# Side-chain replacements in a nanobody against an archaeal ASCH domain protein

A loop phenylalanine, with a second one beside it, stands out in a site otherwise rich in arginines. The site belongs to the target, an ASCH domain-containing protein from Candidatus Bathyarchaeota, and the binder is a 120-residue nanobody. Nothing here is measured at the bench: all structures and effects on binding are model predictions.

Target sequence: MTLIFRRQHLDMIAAGAKTATRRASRPRVKPGGVYRLRAGFFNYLPDWIRVLRVYPQRLGDMTPEDASKEGFPTLEAFRREWTDIYGAWDDDRAVWVVEFEYLGSDRKL

Starting nanobody: DVQLVESGGGLVQAGGSLRLSCAASGFTLRTADMYWGRQAPGKGREWVSDIEGREGNTYYASSVKGRFTISRDNAKNTLYLQMNNLKPEDTALYYCVKLIPDDDIDGNVWGQGTQVTVSS

Backbone model:
């Protein structure tokens, strides 16, 4: 019941550069929830986030601001990353956007 | 279409070494985040090691750090786990995984595994 991230995305989160993530499947996290981050199914990290919003979006509706929140300087950079993960880019693909704030490492909650 | 096939397991004496291989097809290994997991008899699944796609940085569980080395050969599209100084507690089914950052266990692509048995 947490979010799995690529390690390079975790670095972006810790630096304050990434405040949103897009998921192909509906996530179980909820607005207001506080969650530990994972780097794999069974690899929990001492990093925490608070989820702010969860909503659907078509990939084709992304803006440059959306790419910036993902931690990428351009939509093209994000599309390349998406394709590396999911194999293909489709403007009509519905995804789930999770917006969040980083709470730090080893925080007591 | 995405497939992962592990090999290289077997029976080995404590203190010995094995190299596991994971042949990948249907995707390019170089840009994928990959990890090795294991499952001992009667126990839950455990993360062992992972390697980042583009930058190739490596990470290890504390129980294997200094003994195990993850690596890849992008030309052969193959992931490896070099296991040195093996201990009986390393006995497990070892499997490789392509990481897909999803909330569900089914979001990742899994191999069937290769058995490693370490005798005392």

Numbering runs sequentially along each chain, not by an antibody scheme. Target residues are marked as such, and all others are the binder's. Each mutant is built from and compared with the baseline, the best design so far.

## 1. Thr31Lys, Tyr59Glu and Ile105Phe

If Thr31Lys, Tyr59Glu and Ile105Phe are made, the nanobody is predicted to bind worse. In the baseline, the backbone of Thr31 in CDR1 hydrogen-bonds to target Arg6, Tyr59 in CDR2 lies against target Arg7, and Ile105 in CDR3 meets target Phe41.

The mutant cannot be placed reliably, so its contacts are unknown. A lysine near an arginine may be unwelcome, but no single replacement can be blamed. The starting design stays.

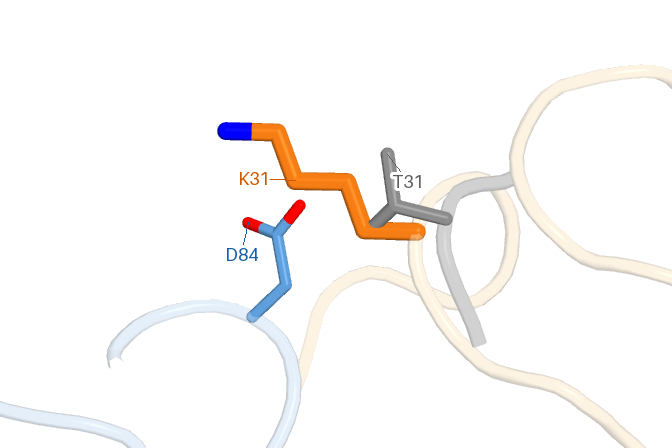
Thr31Lys near target Asp84, with the old side chain in gray, the new one in orange and the target in blue. Only one of the repeated predictions is pictured each time, with dashes for its possible hydrogen bonds; the text follows the consensus of the predictions, so the two can differ.

## 2. Glu52Ser

Entry — Glu52Ser: a predicted improvement on the baseline. Glu52 in CDR2 rests against target Arg7 but also brings its negative charge close to target Asp11. The small, neutral serine keeps the arginine contact, so relief of charge repulsion is the likely benefit. Ser52 is carried forward.

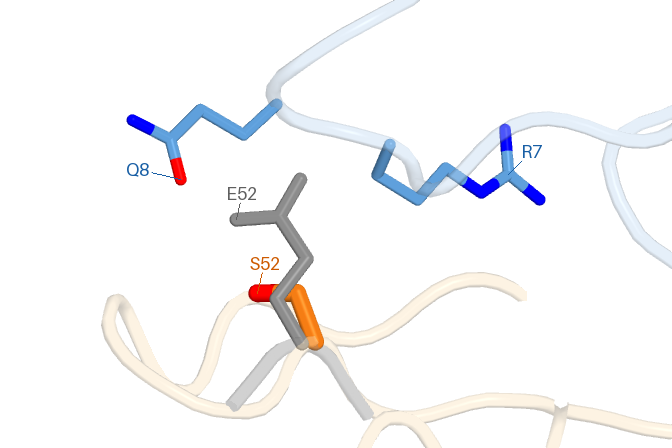
Glu52Ser beside target Arg7 and Gln8.

## 3. Thr31Ser, Ser52Lys and Asp102Gly

If we introduce Thr31Ser, Ser52Lys and Asp102Gly, we expect much looser binding. In the baseline, Thr31 bonds to target Arg6, Ser52 touches target Arg7, and Asp102 in CDR3 hydrogen-bonds to both the backbone and side chain of target Ser25.

No dependable complex emerges. Glycine has no side chain to make those bonds, and lysine brings positive charge toward an arginine, so either could contribute. None of the three is kept.

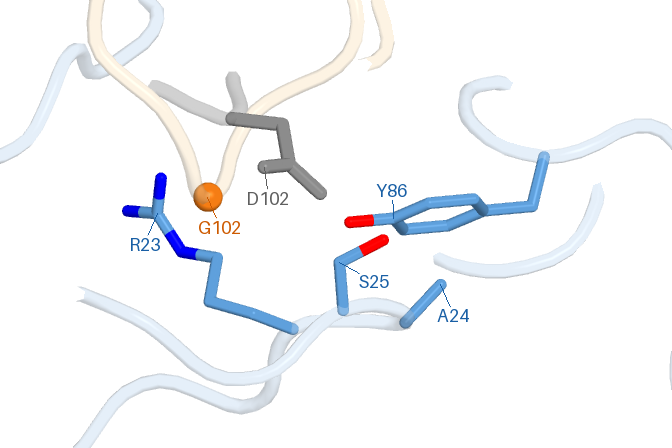
Asp102Gly with target Arg23, Ala24, Ser25 and Tyr86.

## 4. Thr31Val and Gly107Leu

Relative to the baseline, Thr31Val with Gly107Leu raises predicted affinity. Valine, shaped like threonine but with a methyl for the hydroxyl, retains the backbone bond to target Arg6 and adds packing against target Asp84. In CDR3, Gly107 has no lasting contact, whereas leucine grazes target Ala24 and Ser25.

Nearby, Ile100 gains contact with target Ile85, and Asp102 bonds to the backbone of target Ala24. The loop may be better seated, though the credit cannot be divided. Both replacements join the baseline.

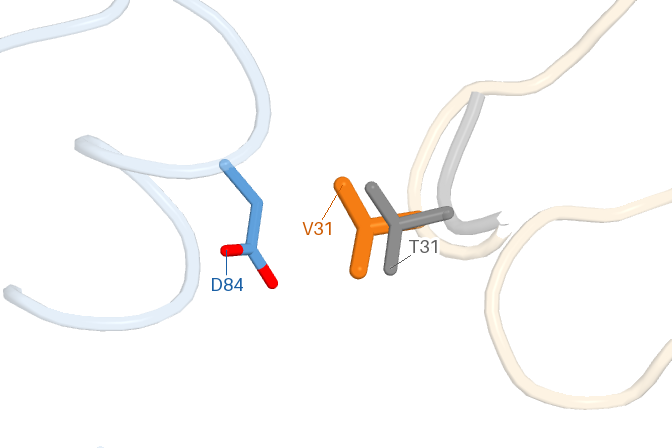
Thr31Val next to target Asp84.

## 5. Glu55Ser, Leu99Trp and Ile105Pro

Modelling places the combination of Glu55Ser, Leu99Trp and Ile105Pro above the baseline. Leu99 in CDR3 reaches only target Ile4, while the broad tryptophan ring covers target Ile4, Phe5 and Gly40. The other two give up contacts: position 55 in CDR2 leaves target Gln8, and position 105 leaves target Phe41.

Tyr35 now lies against target Phe41 and Phe42, and Asp102 bonds to target Tyr86. Asp33 loses its bond to the backbone of target Arg7, and framework Arg45 and Trp47 part from target Phe42 and Asn43, respectively. Wider aromatic packing plausibly outweighs these losses, but no replacement is isolated. All three are kept.

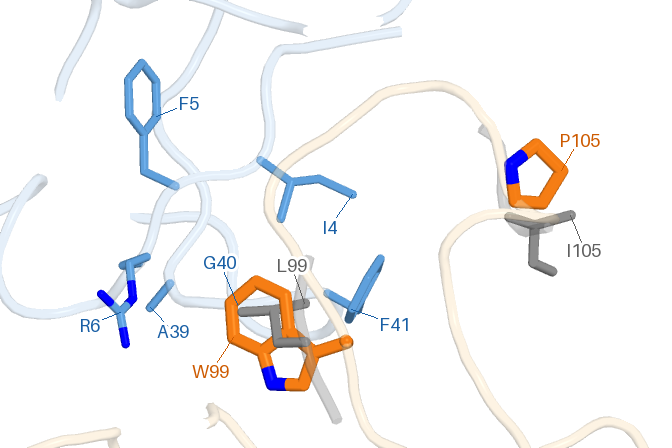
Leu99Trp and Ile105Pro with target Ile4, Phe5, Gly40 and Phe41.

## 6. Trp99Tyr

Under Trp99Tyr, modelled binding is worse. Tyrosine still meets target Ile4 and Gly40 but misses target Phe5, and Ile100 loses target Ile85. New contacts from Tyr35 to target Ala39 and Gly40, and from Asp102 to target Arg23, do not compensate. The larger double ring seems to suit this patch better, and Trp99 stays.

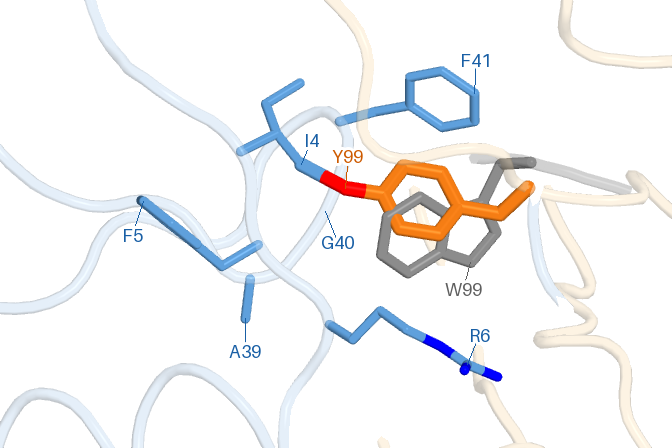
Trp99Tyr among target Ile4, Phe5, Ala39 and Gly40.

## 7. Ser52Leu and Trp99Phe

If Ser52Leu and Trp99Phe are made, the nanobody is expected to bind worse. Leucine presses against target Arg7, which serine now only brushes. Phenylalanine keeps the tryptophan's partners and adds target Arg6, while Asn108 and Trp110 reach target Phe41 and Lys98 bonds to the backbone of target Ile85.

Against this, Val31 loses its backbone bond to target Arg6, and Asp102 its packing against target Tyr86. These mixed changes do not clearly explain the decline. The baseline stands.

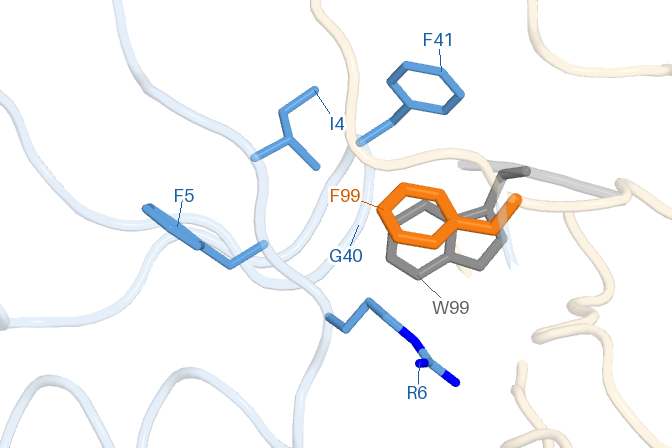
Trp99Phe with target Ile4, Phe5, Arg6 and Gly40.

## 8. Asp50Tyr, Tyr59Ile and Ile100Trp

Entry — Asp50Tyr, Tyr59Ile and Ile100Trp: a large predicted regression. The baseline holds target Arg7 through a salt bridge from Asp50 in CDR2 and packing from Tyr59, while Ile100 sits against the target's helical Ile85 and Tyr86.

The mutant's position is uncertain. Lost charge pairing and crowding by larger rings are both possible causes, and the set is dropped.

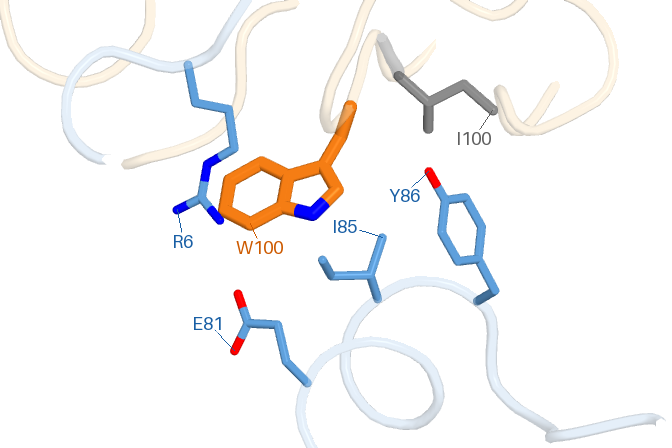
Ile100Trp near target Arg6, Glu81, Ile85 and Tyr86.

## 9. Asp33Leu and Leu107Thr

If we introduce Asp33Leu and Leu107Thr, the prediction is far looser binding. Asp33 in CDR1 forms a salt bridge with target Arg6, whereas Leu107 only skims target Ser25 and Tyr86. There is no trustworthy structure for the mutant. Removing the charge is the likelier cause, although neither replacement is tried alone. Both are discarded.

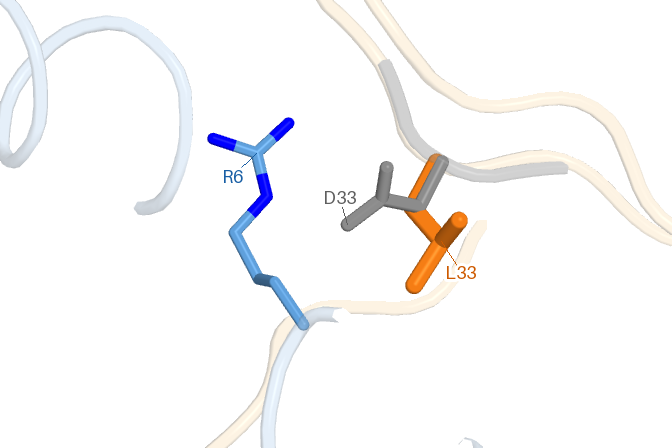
Asp33Leu beside target Arg6, with the mutant laid onto the baseline's pose.

## 10. Asp103Val

Compared with the baseline, Asp103Val sharply lowers computed affinity. Asp103 in CDR3 lies against target Pro27 and hydrogen-bonds to the backbone of target Arg28. A valine side chain cannot make that bond, and the mutant finds no convincing fit. This basic target loop appears to favor a polar, probably acidic, partner, so Asp103 remains.

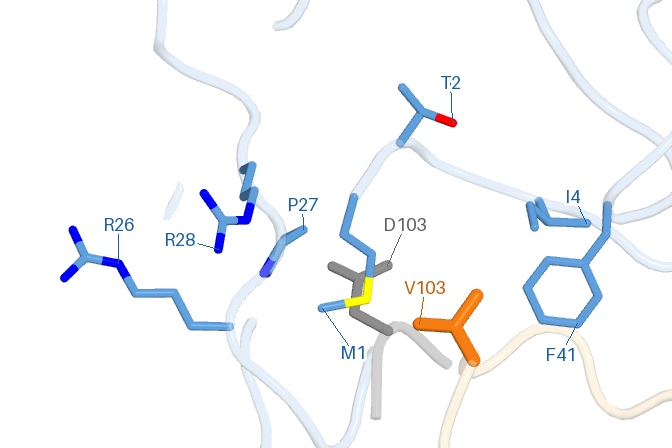
Asp103Val with target Arg26, Pro27 and Arg28.

## 11. Asp50Gly and Ile100Val

Modelling puts Asp50Gly with Ile100Val far below the baseline. Glycine removes the carboxylate that pairs with target Arg7, and valine shortens the side chain facing target Ile85 and Tyr86. The new contacts cannot be assigned.

Shrinking these two positions fares poorly, as enlarging them does in mutant 8. Both mutants lack the acid at position 50, a plausible shared cause, but both also alter Ile100. The baseline is unchanged.

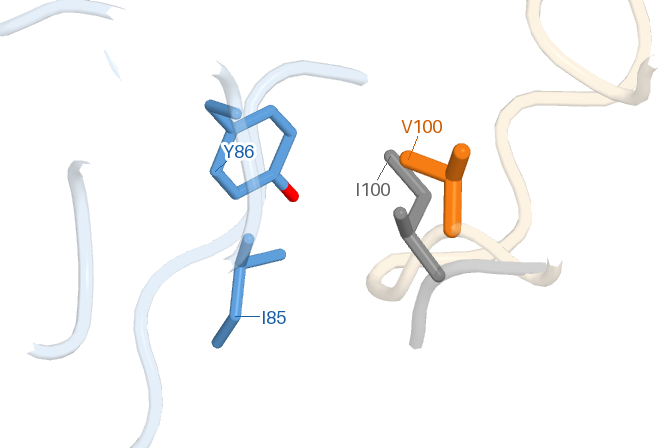
Ile100Val by target Ile85 and Tyr86, with the mutant superimposed on the baseline's pose.

## 12. Val31Thr, Ser52Glu and Trp99Met

Under Val31Thr, Ser52Glu and Trp99Met, predicted binding is much worse. Threonine keeps the backbone bond to target Arg6 but loses target Asp84. Flexible methionine holds target Ile4 and Gly40 and trades target Phe5 for Phe41. Pro101 moves its packing from target Arg6 to Ile4.

Glu52 forms a salt bridge with target Arg7 this time, so the repulsion inferred in mutant 2 cannot be assumed here. A new salt bridge evidently does not ensure a better design, and lost packing may matter more. Nothing is carried forward.

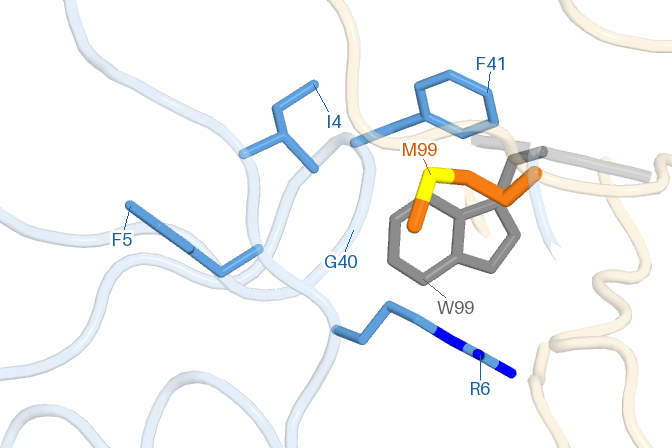
Trp99Met among target Ile4, Phe5, Gly40 and Phe41.

## 13. Asp50Leu, Ser52Asn and Lys98Pro

If Asp50Leu, Ser52Asn and Lys98Pro are made, the nanobody is predicted to bind far worse. Ser52 and Lys98 make only glancing contact, with target Arg7 and Ile85 respectively, while Asp50 supplies the salt bridge to target Arg7.

The model settles on no reliable arrangement. The missing acid is again a suspect, though proline could also distort the base of CDR3. The baseline is retained.

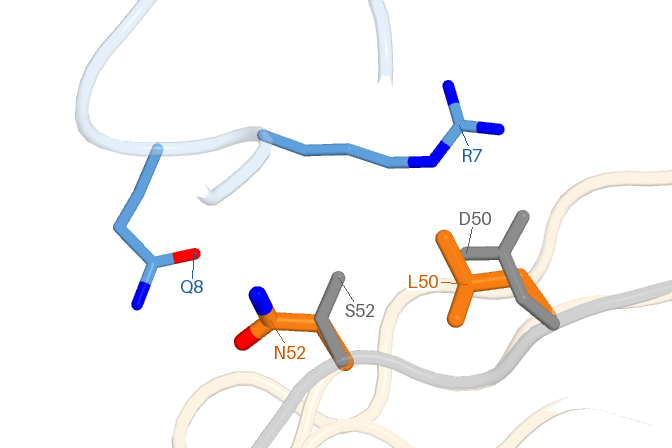
Asp50Leu and Ser52Asn near target Arg7 and Gln8, with the mutant overlaid on the baseline's pose.

## 14. Pro101Gly

Entry — Pro101Gly: a large computed regression. Pro101 in CDR3 nestles among target Phe5, Arg6 and Ile85, and its backbone bonds to target Arg23. Glycine retains only a faint contact with target Ile85, and the nanobody shifts.

Asp33 and Ser52 gain contact with target Arg7, but Trp99 loses target Phe5, Ile100 loses target Tyr86, and Asp102 loses its bond to target Ala24. Proline probably both fills space and holds its neighbours in position. It stays.

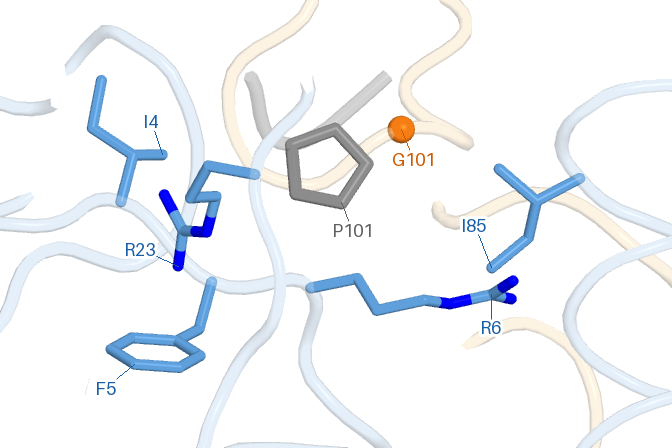
Pro101Gly with target Phe5, Arg6, Arg23 and Ile85.

## 15. Asp102Met

If we introduce Asp102Met, we expect much weaker binding. Asp102 hydrogen-bonds to the backbones of target Ala24 and Ser25 and the side chains of target Ser25 and Tyr86, and also leans on that tyrosine. The mutant yields no credible complex, probably because methionine cannot reproduce this polar network. Asp102 is kept.

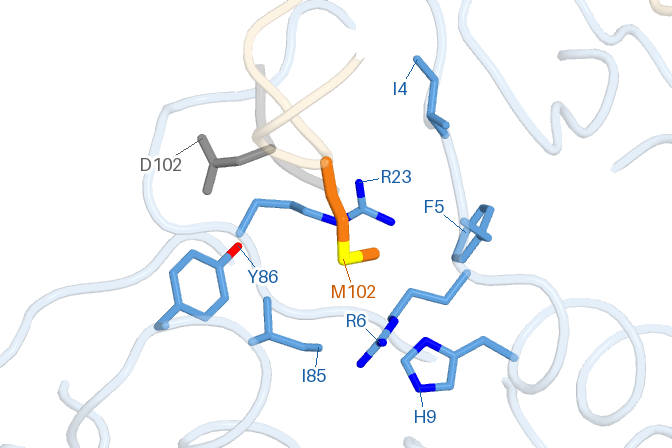
Asp102Met near target Arg23, Ile85 and Tyr86.

## 16. Pro101Val

Against the baseline, Pro101Val greatly lowers predicted affinity. Where proline fits among target Phe5, Arg6 and Ile85 and bonds to target Arg23, the valine mutant cannot be positioned with confidence. Taken with the glycine result, this suggests that a nonpolar side chain of similar size is not enough, and that the ring's shape or backbone restraint matters. Pro101 remains.

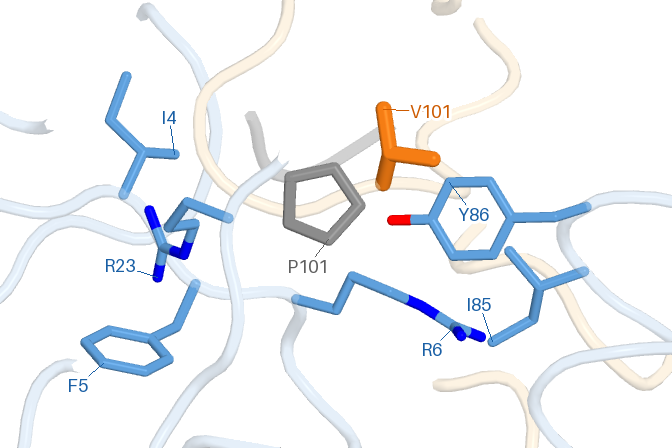
Pro101Val among target Phe5, Arg6, Arg23 and Ile85.

## The resulting design

The best design is mutant 5, carrying Thr31Val, Glu52Ser, Glu55Ser, Leu99Trp, Ile105Pro and Gly107Leu. It is predicted to bind far better than the starting nanobody, with moderate confidence in the modelled interface.

Final nanobody: DVQLVESGGGLVQAGGSLRLSCAASGFTLRVADMYWGRQAPGKGREWVSDISGRSGNTYYASSVKGRFTISRDNAKNTLYLQMNNLKPEDTALYYCVKWIPDDDPDLNVWGQGTQVTVSS

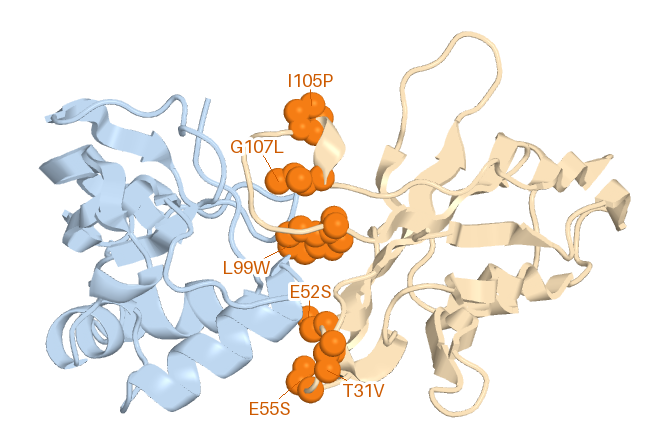
The whole final complex, with the target in pale blue, the binder in pale orange and the side chains that differ from the start as orange spheres.

## What this target wants from a binder

The predictions favor a CDR3 that runs from nonpolar to acidic. Trp99 covers target Ile4, Phe5 and Gly40, Ile100 meets target Ile85 and Tyr86, and Pro101 fits between the two patches. Asp102 and Asp103 then hydrogen-bond along the target loop from Ala24 to Arg28. Single replacements support the choices at 99, 101, 102 and 103.

On the less direct evidence of combined replacements, they also favor acids at 33 and 50 for target Arg6 and Arg7, valine at 31 and tyrosine at 59. Small, neutral serine does best among the residues tried at 52. Tyr35 and Trp47 against the target's phenylalanine pair, and the salt bridge from Arg54 to target Asp84, complete the modelled interface but are untested.

The predictions argue against removing the acids at 33, 50, 102 and 103, replacing Pro101, shrinking Trp99, or putting charge or bulk at 52, even when the change adds new contacts.